Side-chain replacements in a minibinder against a bacterial nucleotidyltransferase

The binder covers a surface of a bacterial nucleotidyltransferase that is formed mainly by helices, together with several strands and loops. Aromatic and aliphatic side chains share this surface with both acidic and basic ones. All structures and binding outcomes described here are computational estimates, and none has been measured.

Target sequence: MIDALDIDLAPVVAEQPDPVLFATVSGAHLYGFPSRDSDVDLRGVHLLPTADLLGLREPAETRSRMWDRDGVEMDLVTHDLRKFVRLMLRRNGYVLEQLLSPLVVHTTDAHRELAALAPGVLTGHHAHHYRGFANTQWRLFAKTGELKPLLYTFRVLLTGIHLMRSGEVQAHLPTLLGEVAEAPGCLPELIAAKTEAEHGAAEVEHARVEADAERLHGLLDEAQAASALPDMASAHDALHDLVVRVRLDG

Starting binder sequence: SKRREALEKFLSSDSRKDFELFKILLHGFQKDHPELFTEEMKDRVEKLLKKLKKEEEEEEKKN

Predicted complex (target, then binder):
Amino acid sequence: MIDALDIDLAPVVAEQPDPVLFATVSGAHLYGFPSRDSDVDLRGVHLLPTADLLGLREPAETRSRMWDRDGVEMDLVTHDLRKFVRLMLRRNGYVLEQLLSPLVVHTTDAHRELAALAPGVLTGHHAHHYRGFANTQWRLFAKTGELKPLLYTFRVLLTGIHLMRSGEVQAHLPTLLGEVAEAPGCLPELIAAKTEAEHGAAEVEHARVEADAERLHGLLDEAQAASALPDMASAHDALHDLVVRVRLDG
Amino acid sequence: SKRREALEKFLSSDSRKDFELFKILLHGFQKDHPELFTEEMKDRVEKLLKKLKKEEEEEEKKN
């Protein structure tokens, strides 16, 4: 997957001003509907110097850069370790997808330890994250008619349904088509259309995709109600200890 | 434009109730539709983010 990008991403990580504990690729490349013009969405965790955290001023915990590299738009976002772990504990599906992405550019022991603790943060309440993300993407699609927000709507709903049913964080839409039998039949065609153009109108009957979205929202509600996932994270103390140890060792 | 209308609706929506999710979705708008982020819009967004951050901090103190 990374080799298919035809871009060496390791120098990007090496250029960062603070140590990077991991960097992975997210976005359309992870989701399985990249186009030739898709951004490279780099996501990860950096480690702020301990001295910056002990004084009277709180430094920025998130770094974000967008730039062009050899005709491809790069979009880098990293969080300090403490911030990332707080997001993990706030039922944030987005950072879990980043942590668990198979498109690894850089890794450390801390990355592997965080990934090992990820099952301990999963709850039935993560459904709210996917529902909220889907609602916003649906509203954008309903106003604009654009394909990208429509695919994001279906992808996050299917990710949420699969997570509630199986406990697995799966962001890759083609994989989800095999895992969730109720996936809308239009999706293979929509994926193919997206790979041809990063932006553009969805060639769909609106009433049909609206019915599909409403049905998937209902399935997410049913999956949440039936889920074996707990109400509360179990990994809080382990994550706390990890953050402290990594911070003191850096 | 329809994209501008979608952004306006997003900025006033219930999505603001989850500050971290709101920021993720806002970043998507900025990346996908940079033409919508005039100096006026950037100023509005900056003020809104400061307001939402303050509101989140007040809610955290209650819990």

The binder has 63 residues and three helices. Each variant is made from the best design so far and compared with it, and only a variant predicted to bind better is carried forward.

1. K9D reverses the charge at a position in binder helix 1 where the lysine has no lasting contact with the target. The predicted effect is a large boost in binding. D9 forms a salt bridge with target K143, while binder E5 loses its own bridge to that lysine. The gain probably comes from putting an acid in place of a positive charge beside a basic part of the target. K9D is carried forward.

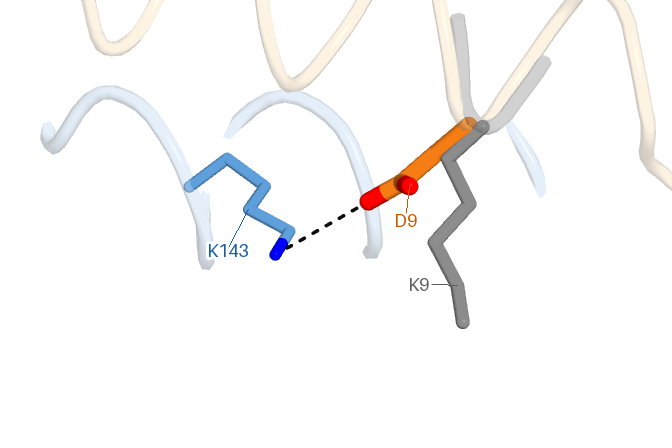
K9D beside target K143, with the old side chain in gray, the new one in orange and the target residue in blue. Dashes in these pictures mark polar contacts in a single prediction; some don't hold up in repeat predictions, and the text doesn't count them.

2. A6E replaces a helix 1 alanine that rests against target L140 and K143. Against the best design so far, it is predicted to lose on binding by a wide margin. The variant has no reliably modelled binding position, so its contacts are unknown. A likely explanation is that the space fits a methyl group but not a longer, charged side chain, even with a lysine nearby. A6 stays.

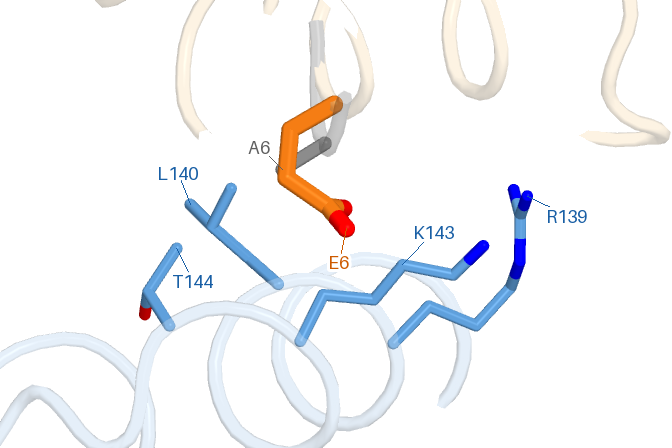
A6E with target R139, L140, K143 and T144.

3. D32A removes a helix 2 carboxylate that forms a salt bridge with target K148, lies against K148 and H199, and sits close to the acidic E198. This replacement is expected to lower affinity for the target sharply. A32 makes no stable contact, and binder H27 no longer touches target M66. The attraction to K148 appears to be worth much more than any relief from repulsion by E198. D32 stays.

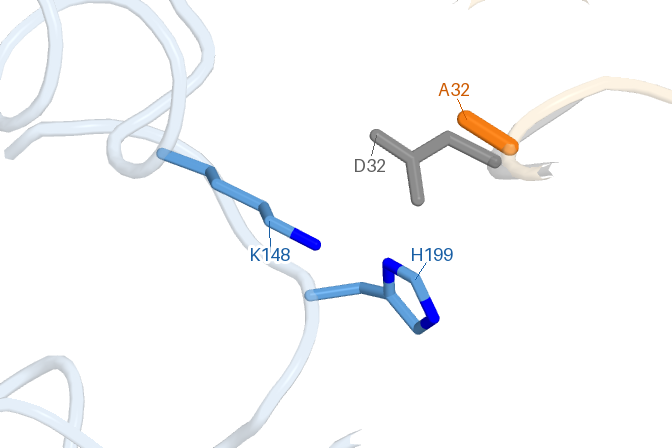
D32A with target K148 and H199.

4. K31Y and D32H change neighboring residues in helix 2. Binder K31 forms salt bridges with target D39, D41 and D75, touches M66 and lies near R43, while binder D32 pairs with target K148 and touches H199. In the prediction, the two together seem highly unfavorable to binding. No dependable arrangement of the complex emerges. Bulky rings presumably cannot reproduce the charge pairing on either side, although the share of each replacement is unknown. Neither is kept.

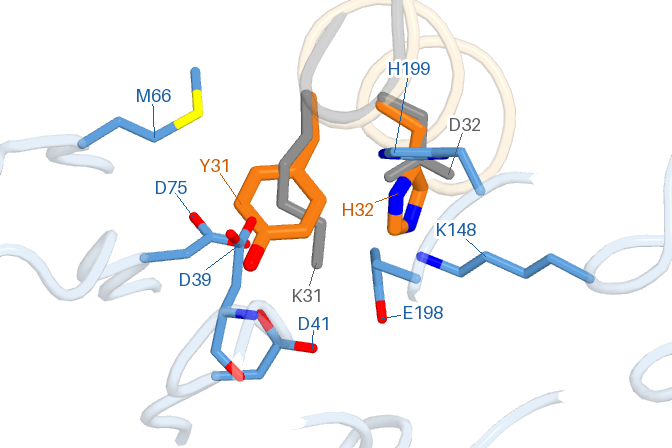
K31Y and D32H, laid onto the earlier design's pose, with target D39, D41, M66, D75, K148, E198 and H199.

5. S13A removes a hydroxyl from the loop after binder helix 1, where the serine only grazes target R139. Assessed against the target, the variant shows essentially no change in computed affinity. A13 grazes R139 in the same way, which suggests that the hydroxyl contributes little. Binder D32 also loses its packing against target K148, though not its salt bridge, at no evident cost. S13 stays.

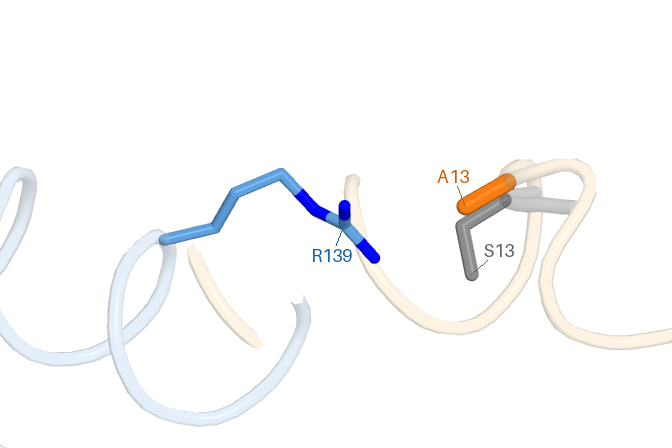
S13A with target R139.

6. K31E reverses the charge of the helix 2 lysine that pairs with target D39, D41 and D75, and E60Q neutralizes a helix 3 glutamate that pairs with target R90. Their combined effect is to reduce predicted binding. E31 places a negative charge among the target aspartates, Q60 only brushes R90, and binder E56 loses its bridge to R90 as well. Repulsion at the first site and lost attraction at the second are both plausible causes, and this variant does not separate them. Neither is kept.

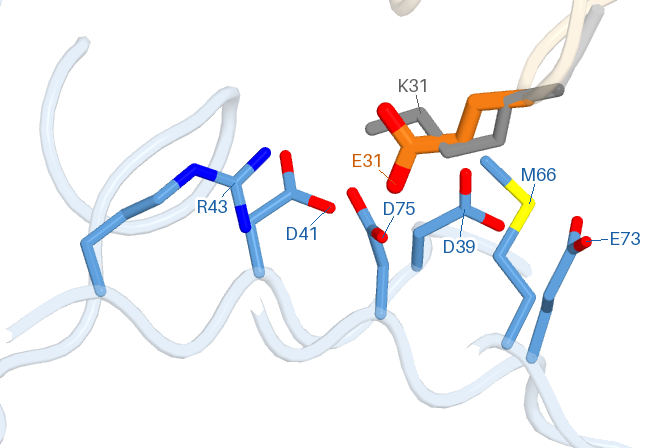
K31E with target D39, D41, R43, M66, E73 and D75.

7. E5Q and S15Q introduce glutamines in helix 1 and the following loop, where binder E5 lightly touches target K143 and binder S15 lightly touches target T136. Compared with the best design so far, the pair is predicted to lose on binding. Yet Q5 now lies against K143, and Q15 forms a hydrogen bond with T136. These contacts do not explain the loss, and they show that added contacts need not improve a design. Neither replacement is kept.

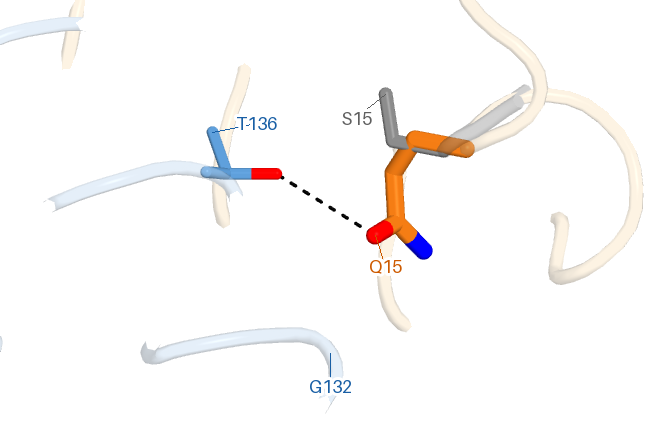
S15Q with target G132 and T136.

8. I24M puts a flexible, unbranched side chain in place of a helix 2 isoleucine that sits against target Y94 and F133. It is expected to leave affinity for the target about the same. M24 touches both rings, binder E20 gains a backbone hydrogen bond to Y94, and binder L21 trades contact with target G132 for contact with Y94. Binder D32 loses its packing against target K148. Methionine probably covers this aromatic patch about as well as isoleucine does. I24 stays.

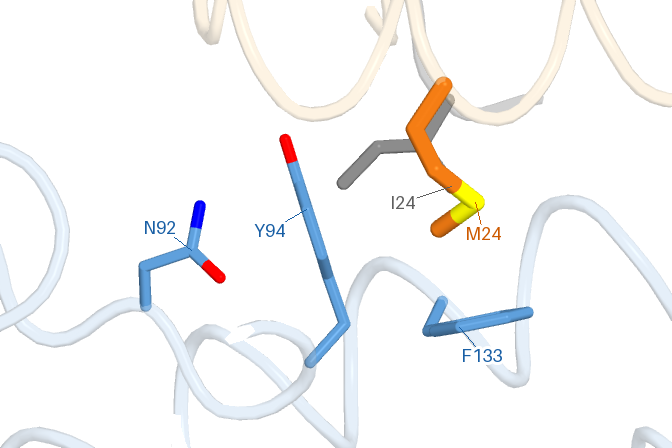
I24M with target N92, Y94 and F133.

9. L21E is combined with I24M in helix 2, where binder L21 lies against target G132 and F133 and binder I24 against target Y94 and F133. Placed in the best design so far, the pair appears unfavorable to modelled binding. M24 keeps its aromatic contacts, but E21 only skims target Y94, H129, G132 and F133. Binder D32 again loses its packing against target K148. Since I24M alone is neutral, L21E is the likely cause, probably because a carboxylate is a poor partner for a largely nonpolar surface. Neither is kept.

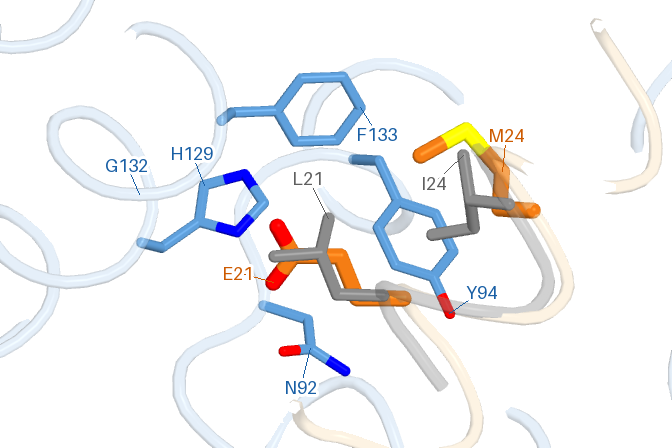
L21E and I24M with target N92, Y94, H129, G132 and F133.

10. A6Q enlarges the helix 1 residue facing target L140 and K143, and I24S shortens the helix 2 residue facing target Y94 and F133. The computed result is a large loss in affinity. The binder cannot be placed on the target with any certainty. Crowding at position 6 would agree with the result for A6E, and serine at position 24 would leave the aromatic rings poorly covered, so either or both may be responsible. Neither is kept.

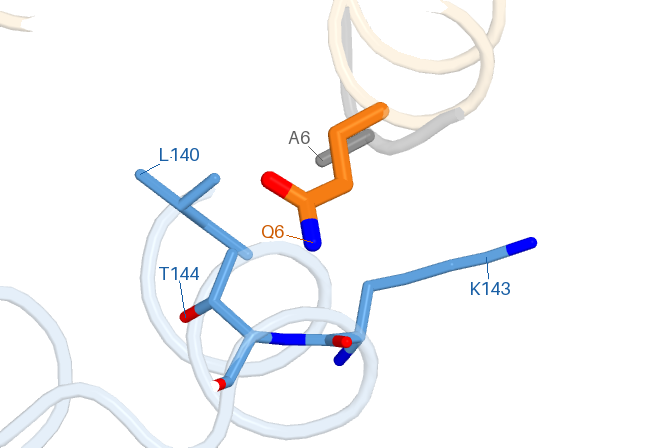
A6Q with target L140, K143 and T144.

11. I24V trims one carbon from the binder isoleucine that contacts target Y94 and F133. In the prediction, this basically leaves binding as it was. V24 still reaches both rings. Together with I24M, the result suggests that position 24 accepts some variation in size and shape among nonpolar side chains. I24 stays.

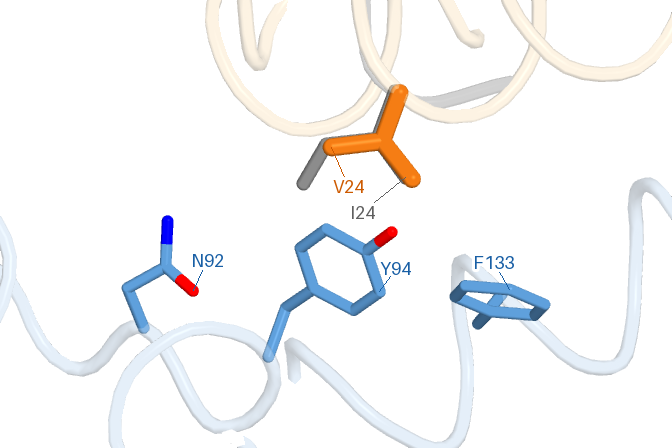
I24V with target N92, Y94 and F133.

12. G28M adds a side chain at a helix 2 glycine that has no persistent target contact, and E56D shortens a helix 3 acid that pairs with target R90. Against the best design so far, this variant is predicted to win on binding. M28 reaches target F133 and Y152, while D56 keeps the salt bridge. Methionine may fill an empty space beside the rings, and it also favors a helix more than glycine does, but neither replacement is tested alone. Both are carried forward.

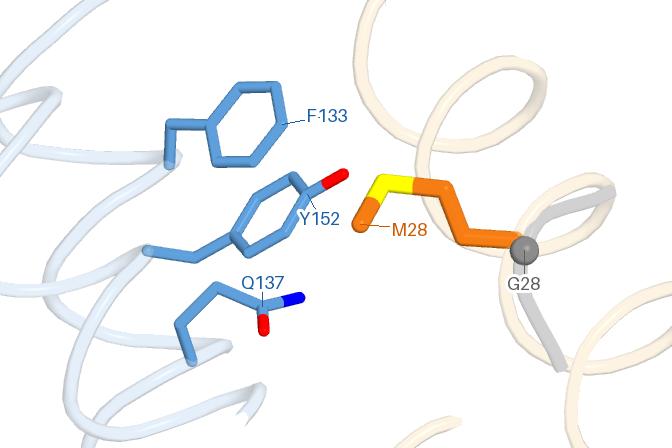
G28M with target F133, Q137 and Y152.

13. L21P replaces the helix 2 leucine lying on target G132 and F133, and D56L replaces the helix 3 aspartate paired with target R90. The two are expected to lower affinity for the target. P21 makes only marginal contact with F133, and L56 has no lasting partner. Lost nonpolar packing, strain from a proline in the helix and the missing salt bridge could each contribute. Neither is kept.

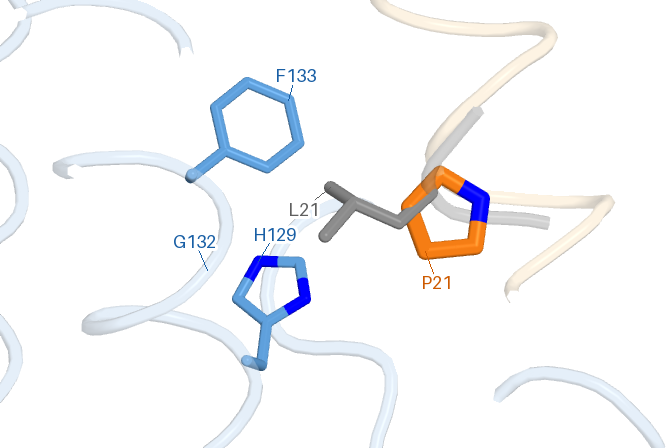
L21P with target H129, G132 and F133.

14. H33Y changes a histidine in the loop after binder helix 2 that scarcely reaches target E146. When modelled in the best design so far, it seems favorable to binding. Y33 lies against target L140 and E146 and forms a hydrogen bond with E146. Elsewhere, binder D9 gains a salt bridge with target R139, and binder E5 loses its packing against target K143. Tyrosine probably suits this mixed surface because its ring can cover the leucine while its hydroxyl can serve a polar partner. H33Y is carried forward.

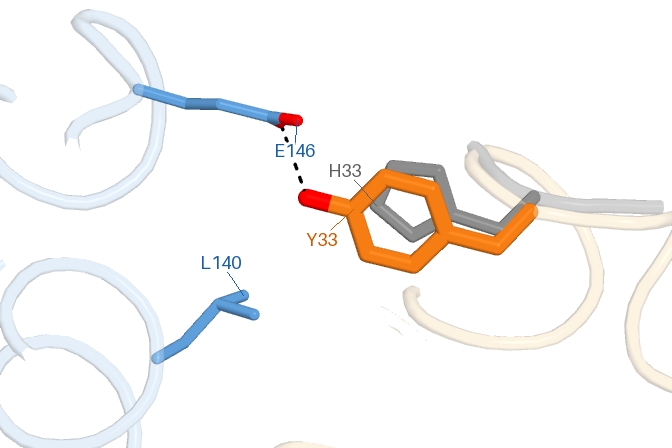
H33Y with target L140 and E146.

15. H27T replaces a helix 2 histidine that touches target M66 and D75 and forms a hydrogen bond with D75. Evaluated against the target, the variant gives no appreciable change in predicted affinity. T27 makes no stable contact, and binder K31 also loses touch with M66. The contacts alone would suggest a loss, so these interactions with the target strands may add little net binding energy. H27 stays.

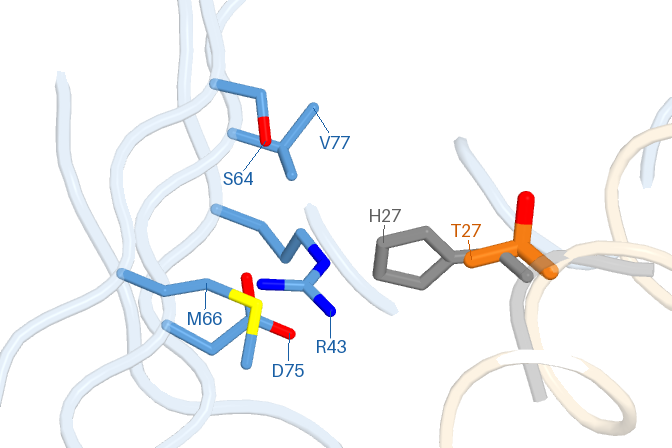
H27T with target R43, S64, M66, D75 and V77.

16. D9P and L25P place prolines in helices 1 and 2, where binder D9 pairs with target R139 and binder L25 rests on target F133 and T136. Their effect is to reduce predicted binding severely. No trustworthy model of the bound state results. Proline lacks the backbone hydrogen that helical bonding uses, so both helices may be distorted, in addition to losing an acid and a nonpolar contact. The two effects cannot be separated, and neither replacement is kept.

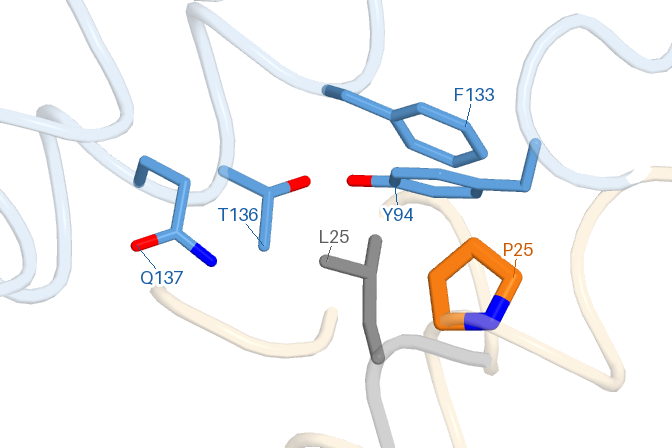
L25P with target Y94, F133, T136 and Q137.

The best design overall is variant 14, which carries K9D, G28M, H33Y and E56D. It is predicted to bind far better than the starting design, and its interface is modelled with confidence.

Final binder sequence: SKRREALEDFLSSDSRKDFELFKILLHMFQKDYPELFTEEMKDRVEKLLKKLKKEDEEEEKKN

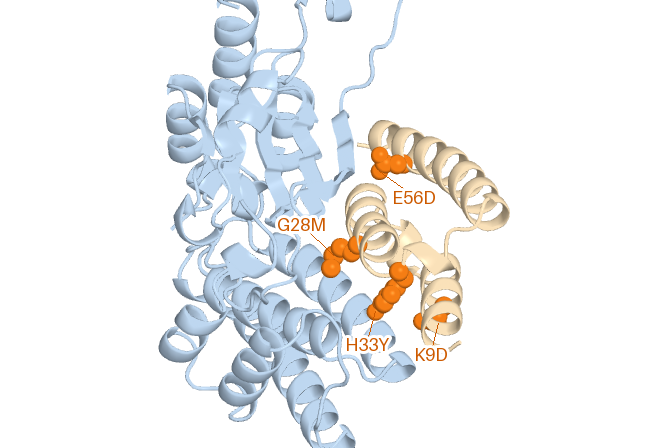
The whole final complex, with the target in pale blue, the binder in pale orange and the side chains that differ from the start as orange spheres.

The predictions favor a binder with a nonpolar center on helix 2, where L21, I24, L25 and M28 cover target F133 and its neighbors Y94, G132, T136 and Y152. Isoleucine, valine and methionine serve about equally at position 24, while the support for M28 comes from a variant that also carries E56D. Around target L140, the predictions favor a small residue at binder position 6 and a tyrosine at position 33 that also reaches target E146.

Around this center, they favor matched charges: an acid at binder position 9 for target R139 and K143, and another at position 32 for target K148. Paired replacements also support, less directly, a lysine at position 31 for target D39, D41 and D75, and acids at positions 56 and 60 for target R90. Binder positions 13 and 27 tolerate the smaller residues tried. The predictions disfavor a long polar side chain at position 6, an acid at position 21 and loss of the acid at position 32. Variants with an acid at position 31, serine at position 24, glutamines at both 5 and 15, or proline within a contacting helix are also predicted to bind less well.